# Mutating a nanobody against Nitrogen regulation protein C

The target is Nitrogen regulation protein C from Alcaligenaceae.

Target sequence, possibly a single domain: MKTNSFNKKQATEKHVKANKADEENKLTNKNRPFTMDLMTNREREIFLLIKKGLTSKECAIALDLSVRTVEVHRTNLIQKYNVKNIVELVFRINQEERIKNKHP

Starting nanobody, numbered sequentially rather than by an antibody scheme: QVQLVESGGGLVQAGGSLRLSCAASRSSGFIYRMGWYRQAPGKQRELVADISSLGRTNYADSVKGRFTIARDNAKNTAYLQMNSLKPEDTAVYYCNARVVRGPQNELWGQGTQVTVSS

In silico complex, binder last:
């Protein structure tokens, strides 16, 4: 009985810690600035080409990657910035750049 | 047909400098990489330097520290500054451009002779 109660308490604390860590990660992601500084090198390369209007297939050719790899990086960017799609990310990054240029 | 316009070659003494330029027309499409290859008589064509539309460069080991490649994306033009030239740099230099969204995927220049005398 004590062994079962003790194990239940440890599992409950582990579950609570896991949930708290998830919430803290979510809050950190909500406060991320719309700058390219948060991108990995590969994410940045793909994003810059997308800003130039390239498709995933064209990005794959330009970077010598598979189309699937390009799409994975696009999905990672969407998740990292908590945006609906890559078009929204381009818009928000451009808007942030315009604000910085106005108020250096 | 889309063409590359090359300039800047010639004859120079060892230790001298030359600057090559290579321009593509606006109708080429999106050039994601531009650069130069060179070919000496009886040898295979080899990469000298290239530069991506994002500004990333690559150099042959034999030219590192002596050659610098740069690119003006708005003009579709690349430049190769060649310093401290050696007789071993004597070759025909061919501009190359790799393209998406154009009638051709790859463009080559007609070649520019570079001759470095001792």

Every structure and binding effect described here is a computational prediction, not a measurement.

## Trial 1: Which way does R101Y push predicted binding?

Arg101, in the binder's CDR3 loop, lies against the target's Glu58 and forms a salt bridge with it. It also hydrogen bonds to the target's backbone at Gly53.

Result: Steeply downward. The starting sequence remains the working design.

The variant has no reliable placement on the target. Tyrosine lacks the positive charge that pairs with Glu58, and its rigid ring may fit poorly where a flexible chain lay.

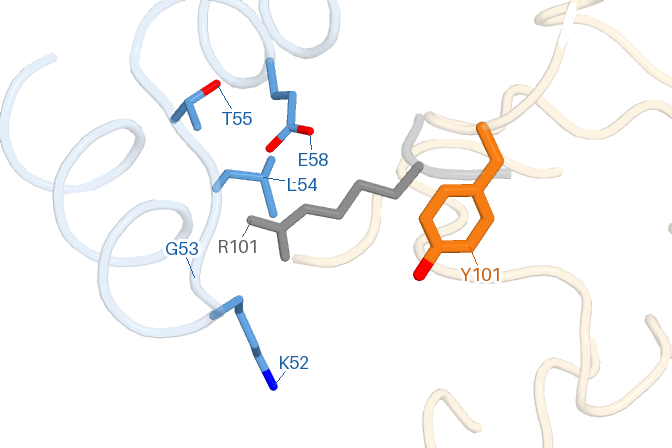
R101Y laid onto the earlier pose near target Lys52, Gly53, Leu54 and Glu58, with the old side chain gray, the new one orange and target residues blue. Each close-up shows one of several predicted models, with close polar atoms joined by dashes; the discussion ignores those that don't recur across predictions.

## Trial 2: Can I order L54D without risking predicted binding?

The binder's Leu54, in CDR2, rests on Glu45, Leu48 and Leu49 of a target helix.

Result: No, binding likely drops sharply, so the leucine stays.

No trustworthy complex emerges. Aspartate would put a negative charge against greasy leucines and beside another acid, which probably explains the loss.

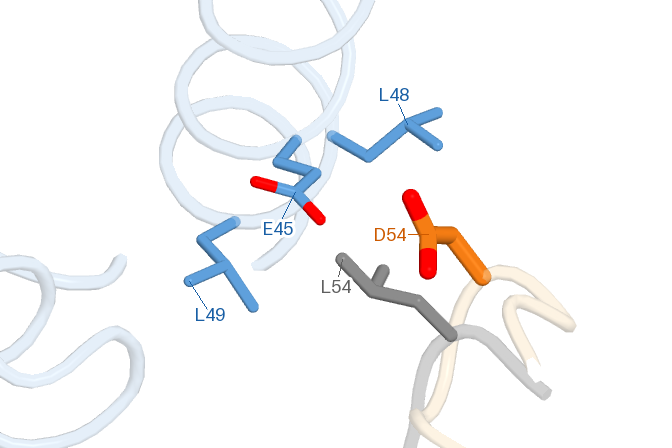
L54D with target Glu45, Leu48 and Leu49.

## Trial 3: Is predicted binding up, down or flat after F30E?

The binder's Phe30, in CDR1, nestles against the target's Leu49, Lys52 and Leu54.

Result: Far down. The working design is unchanged.

The binder's position becomes uncertain. Glutamate might seem a natural partner for Lys52, but the neighboring leucines suggest that this spot needs nonpolar surface more than an opposite charge.

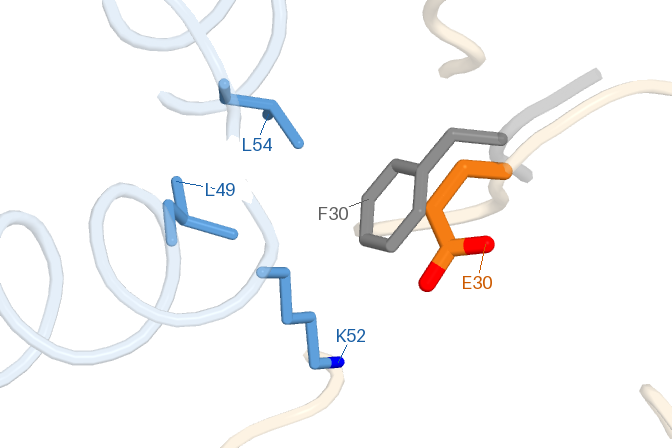
F30E with target Leu49, Lys52 and Leu54.

## Trial 4: Does R101A damage the modelled interface?

This mutation trims the binder's Arg101, the partner of target Glu58 and Gly53, to a methyl group.

Result: Yes, binding likely suffers, and the arginine is kept.

Ala101 only grazes Glu58, with no salt bridge or hydrogen bond left. The binder's Val100 gains contact with the target's Leu54, while the binder's own Leu54 slips off target Leu49. The decline is milder than with R101Y, suggesting that tyrosine costs something beyond the missing charge.

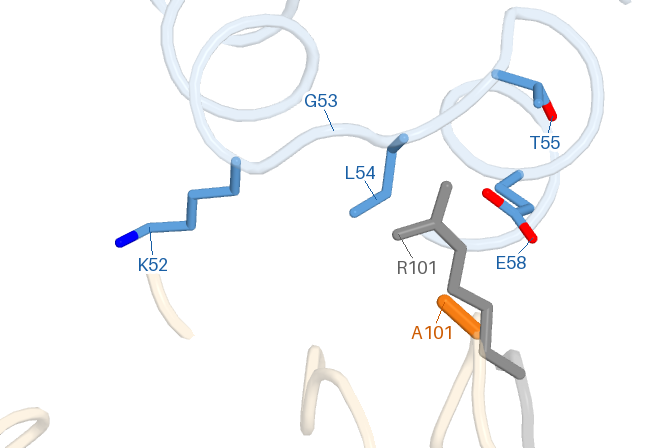
R101A with target Lys52, Gly53, Leu54 and Glu58.

## Trial 5: Should Y32W be avoided?

The binder's Tyr32, in CDR1, covers Ile61 and Ala62 on a helical stretch of the target.

Result: Yes, predicted binding falls steeply. Tyr32 stays.

The variant finds no convincing way to dock. Tryptophan is still aromatic, so the trouble may be the size and shape of its double ring.

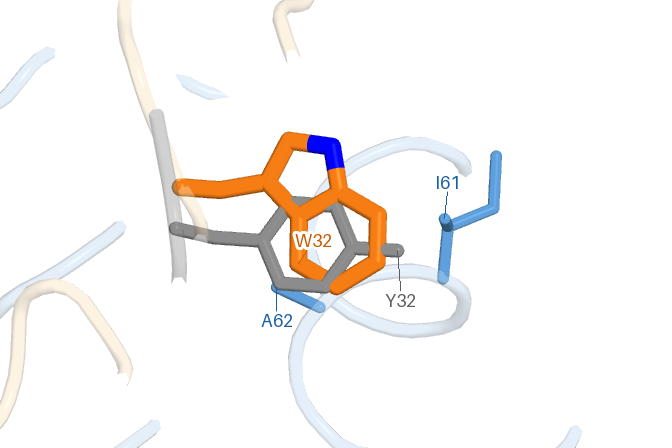
Y32W with target Ile61 and Ala62.

## Trial 6: Should I expect F30M+Y32P+R56Y to boost binding?

The binder's Phe30 touches target Leu49, Lys52 and Leu54, and its Tyr32 touches Ile61 and Ala62. Its Arg56, in CDR2, forms a salt bridge with target Glu45.

Result: No, expect a large decline. None of these mutations is carried forward.

The complex cannot be modelled with confidence. Both CDR1 rings and a charge pair go at once, and proline may distort the loop, so no single change can be blamed.

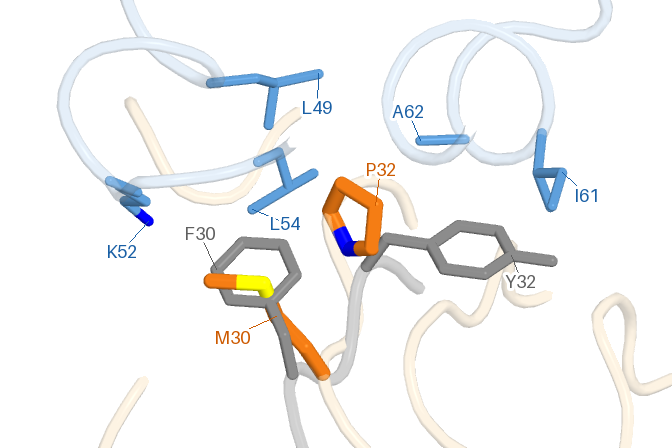
F30M and Y32P with target Leu49, Lys52, Leu54, Ile61 and Ala62.

## Trial 7: In which direction does Q104E move predicted binding?

Gln104, in the binder's CDR3, has no lasting contact with the target.

Result: Nowhere; it stays about level, and the working design keeps Gln104.

Glu104 also stays clear of the target, so its charge presumably has little to act on. The binder's Val100 picks up target Leu54 without evident benefit.

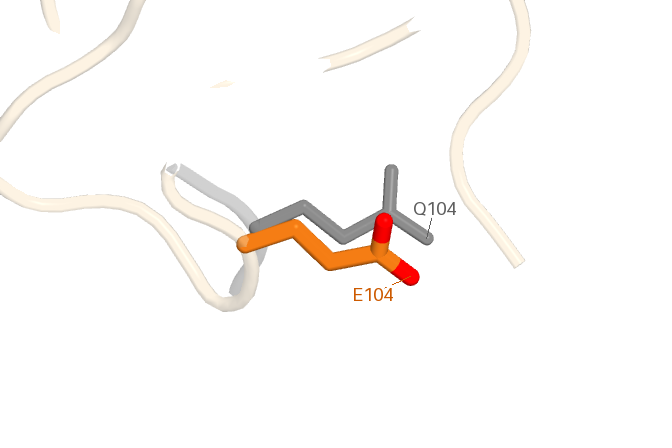
Q104E, with no target residue close enough to draw.

## Trial 8: Is L54P safe to order?

Proline replaces the binder's Leu54, which sits against target Glu45, Leu48 and Leu49.

Result: No, binding is predicted to drop heavily. The mutation is set aside.

No dependable binding arrangement appears. Proline is nonpolar, but it has less reach than leucine and restricts the backbone. Either could pull CDR2 away from the target's leucines.

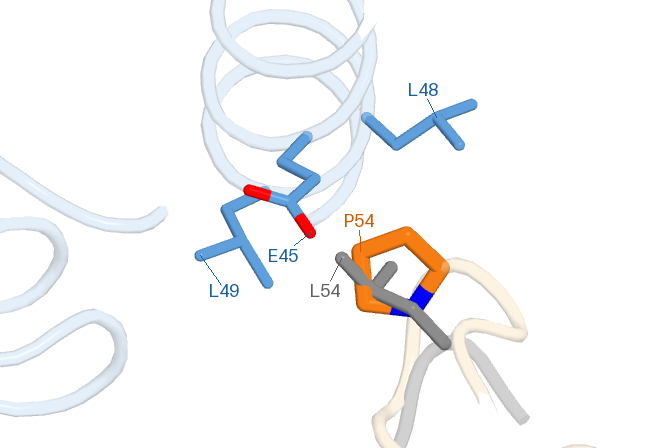
L54P with target Glu45, Leu48 and Leu49.

## Trial 9: Up, down or flat: predicted binding after Y32F+L54F+R101Y?

On the binder, Tyr32 meets target Ile61 and Ala62, Leu54 meets Glu45, Leu48 and Leu49, and Arg101 engages Glu58 and Gly53.

Result: Down. The starting sequence is still the working design.

Phe32 preserves the tyrosine's contacts, and Phe54 keeps the leucine's while reaching target Leu63. Tyr101 gives up Glu58 and Gly53 and, along with Val100, leans on the target's Leu54. The loss is smaller than for R101Y alone, so one or both phenylalanines may be compensating.

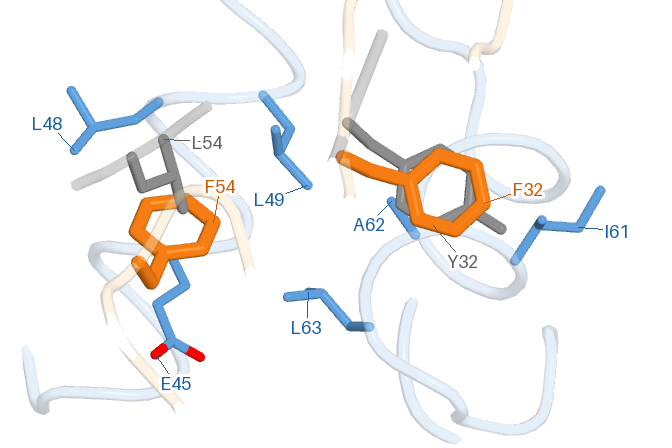
L54F and Y32F with target Glu45, Leu48, Leu49, Ile61, Ala62 and Leu63.

## Trial 10: Does Y32G harm the modelled interface?

Glycine removes the binder's Tyr32 side chain, and with it the ring over target Ile61 and Ala62.

Result: Yes, binding likely suffers badly. The tyrosine is retained.

The variant has no well-defined position on the target. Glycine probably leaves the patch uncovered and may loosen CDR1. Taken with Y32W, this suggests a site particular about size.

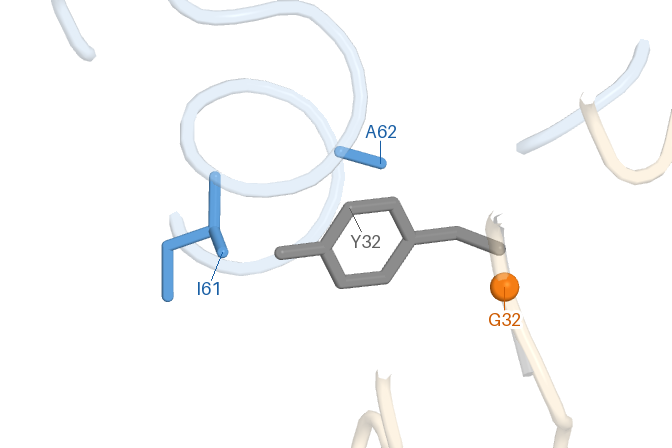
Y32G laid onto the earlier pose, with target Ile61 and Ala62.

## Trial 11: Is F30L+Y32D+R101S a combination to avoid?

These mutations replace the binder's Phe30 (against target Leu49, Lys52 and Leu54), Tyr32 (against Ile61 and Ala62) and Arg101 (paired with Glu58).

Result: Yes, predicted binding drops a long way. The working design stands.

No credible complex forms in the prediction. Less bulk at position 30, an acid facing a nonpolar patch and a missing salt bridge could each contribute.

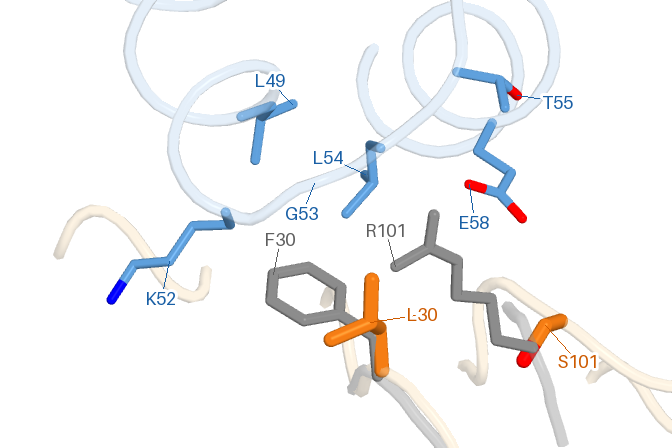
F30L and R101S laid onto the earlier pose, near target Leu49, Lys52, Gly53, Leu54 and Glu58.

## Trial 12: Should I expect a binding boost from L54F?

The binder's Leu54, on target Glu45, Leu48 and Leu49, becomes phenylalanine with no other change.

Result: Yes, a boost is likely. L54F enters the working design.

Phe54 holds those contacts and extends to target Leu63, while the binder's Val100 gains the target's Leu54. The larger ring probably fills this leucine-rich patch more completely. It also appears that a helpful mutation was masked by its companions in trial 9.

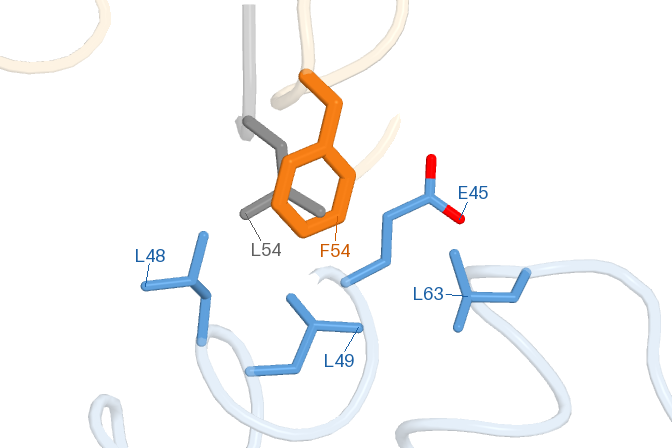
L54F with target Glu45, Leu48, Leu49 and Leu63.

## Trial 13: Which way does V100E push predicted binding?

In the working design, CDR3's Val100 is tucked against the target's Leu54, Glu58 and Ile61.

Result: Sharply downward, so Val100 stays.

The docking becomes unreliable. As with L54D, an acid would land among nonpolar side chains and next to a target glutamate, likely bringing both repulsion and the cost of shedding water.

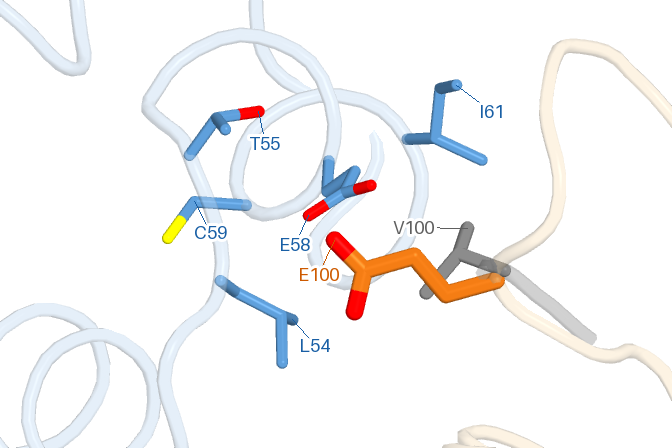
V100E laid onto the earlier pose, with target Leu54, Thr55, Glu58, Cys59 and Ile61.

## Trial 14: Can I order F30L+Y32L+S53V without worrying about binding?

The binder's Phe30 contacts target Leu49, Lys52 and Leu54, and its Tyr32 contacts Ile61 and Ala62. Its Ser53, in CDR2, has no consistent target partner.

Result: No, a large drop is predicted. The combination is discarded.

The binder cannot be placed with any certainty. All the replacements are hydrophobic, hinting that flat rings matter in CDR1 beyond their greasiness, though Val53 could share the blame.

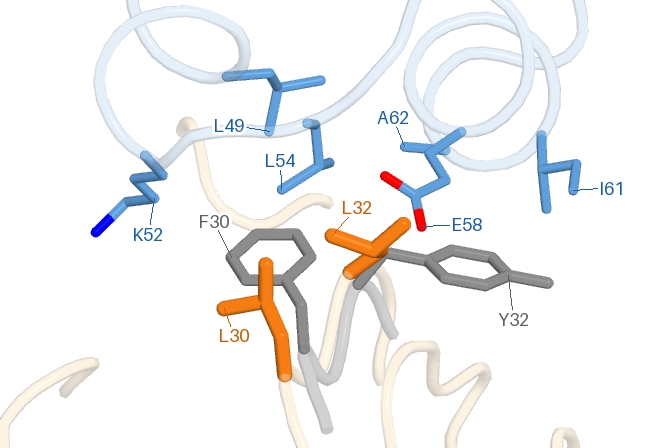
Y32L and F30L with target Leu49, Lys52, Leu54, Glu58, Ile61 and Ala62.

## Trial 15: Is predicted binding up, down or flat after S53E?

This mutation puts an acid in place of the binder's Ser53, which does not regularly touch the target.

Result: Essentially flat. The working design keeps its serine.

Glu53 forms a salt bridge with target Lys52. A new charge pair need not pay off, perhaps because both partners already interact well with water.

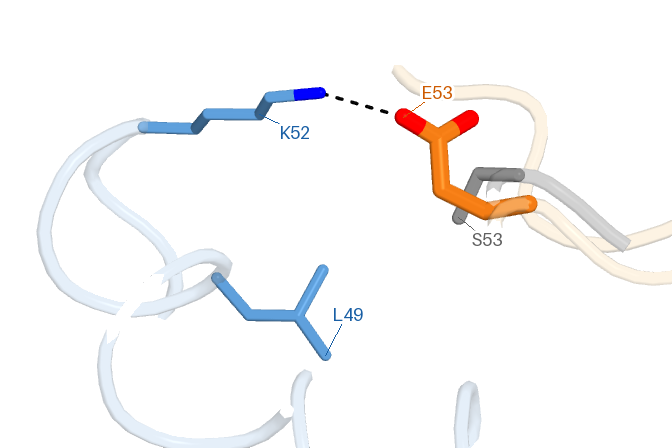
S53E with target Leu49 and Lys52.

## Trial 16: Does F30Y damage the modelled interface?

A hydroxyl is added to the binder's Phe30, the ring against target Leu49, Lys52 and Leu54.

Result: No, it likely benefits binding. F30Y joins L54F in the working design.

Tyr30 touches the same residues, so the contacts do not explain the gain. Unlike the other replacements tried here, tyrosine preserves the aromatic ring, which may be why it fits.

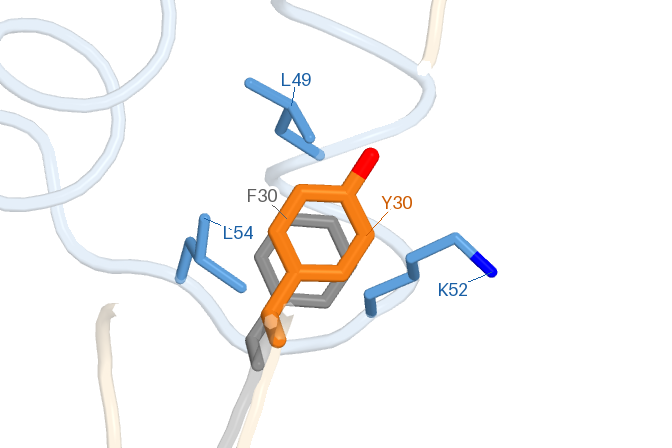
F30Y with target Leu49, Lys52 and Leu54.

## Trial 17: Should P103E+Q104P+N105Y be avoided?

Pro103, Gln104 and Asn105 run consecutively in the binder's CDR3, and none is in persistent contact with the target.

Result: No, it raises predicted binding. The whole set is carried into the working design.

Glu103 forms a salt bridge with target Lys57, Pro104 settles against Ile61, and Tyr105 makes no regular contact. The binder's Gly102 gains a backbone hydrogen bond to target Glu58.

In exchange, the binder's Val100 leaves target Leu54. Its Arg101 loses the contact with Gly53 and the hydrogen bond to the Lys52 backbone that it had by this stage. Moving the proline may reshape the loop toward the Lys57 helix, but no mutation can be credited individually.

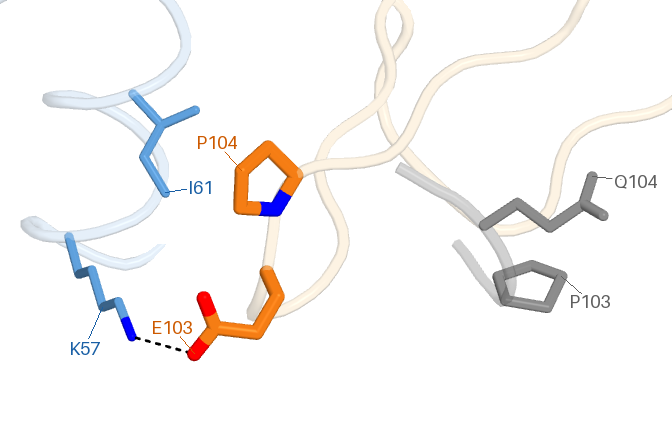
P103E and Q104P with target Lys57 and Ile61, the old binder laid onto the new pose.

## Trial 18: Should I expect F54R to boost binding?

The binder's Phe54 lies across target Glu45, Leu48, Leu49 and Leu63.

Result: No, expect a steep decline. Phe54 stays.

Arg54 touches Glu45 and forms a salt bridge with it, but loses the leucines and comes close to the target's like-charged Arg44. The charge pair seems a poor trade for that nonpolar contact.

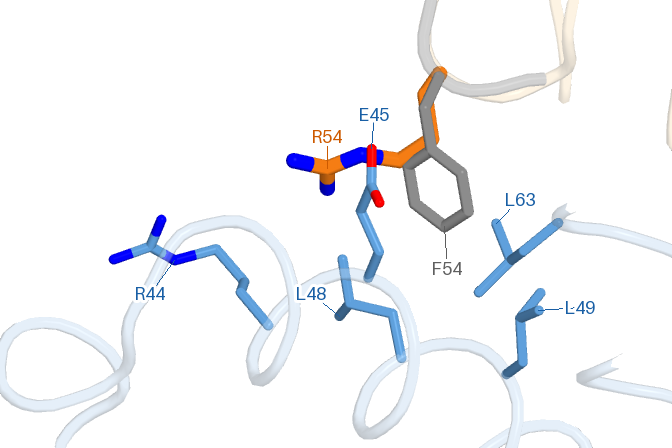
F54R with target Arg44, Glu45, Leu48, Leu49 and Leu63.

## The final design

The best design comes from trial 17 and carries F30Y+L54F+P103E+Q104P+N105Y. It is predicted to bind far better than the starting nanobody, with a confidently modelled interface.

Final sequence: QVQLVESGGGLVQAGGSLRLSCAASRSSGYIYRMGWYRQAPGKQRELVADISSFGRTNYADSVKGRFTIARDNAKNTAYLQMNSLKPEDTAVYYCNARVVRGEPYELWGQGTQVTVSS

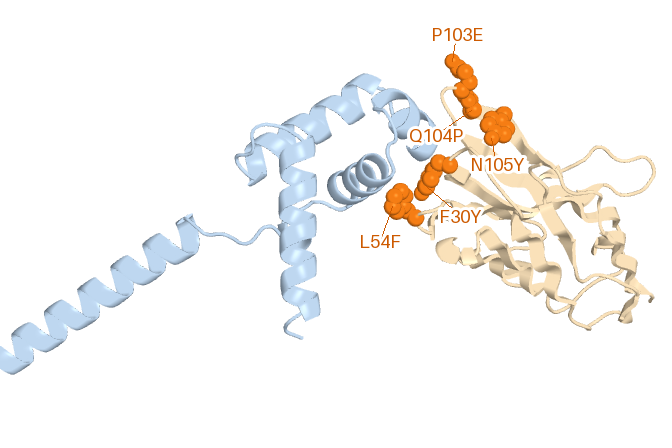
The whole final complex, with the target pale blue, the binder pale orange and side chains that differ from the start as orange spheres.

## What this target wants from a binder

The predictions favor aromatic rings over the target's nonpolar patches. Binder position 54 does best with phenylalanine, covering Leu48, Leu49 and Leu63. Position 30 does best with tyrosine, against target Leu49, Lys52, Leu54 and, in the final model, Ala62. Position 32 suits tyrosine over Ile61 and Ala62; phenylalanine keeps those contacts but was never tried alone.

In CDR3, they favor nonpolar Val100 against target Glu58 and Ile61, together with the Glu103, Pro104 and Tyr105 set. That loop reaches Lys57 through Glu103, Ile61 through Pro104 and Glu58 through the Gly102 backbone.

The binder's arginines are less settled. Replacing Arg101 lowers predicted binding in the starting design, so it is prudent to keep, although it is not among the final model's steady contacts. Arg56 pairs with target Glu45 but sits near like-charged Arg42, and was never changed alone.

The predictions argue against acids at binder positions 30, 54 and 100, arginine or proline at 54, and glycine or tryptophan at 32. They favor preserving nonpolar contact over trading it for a salt bridge.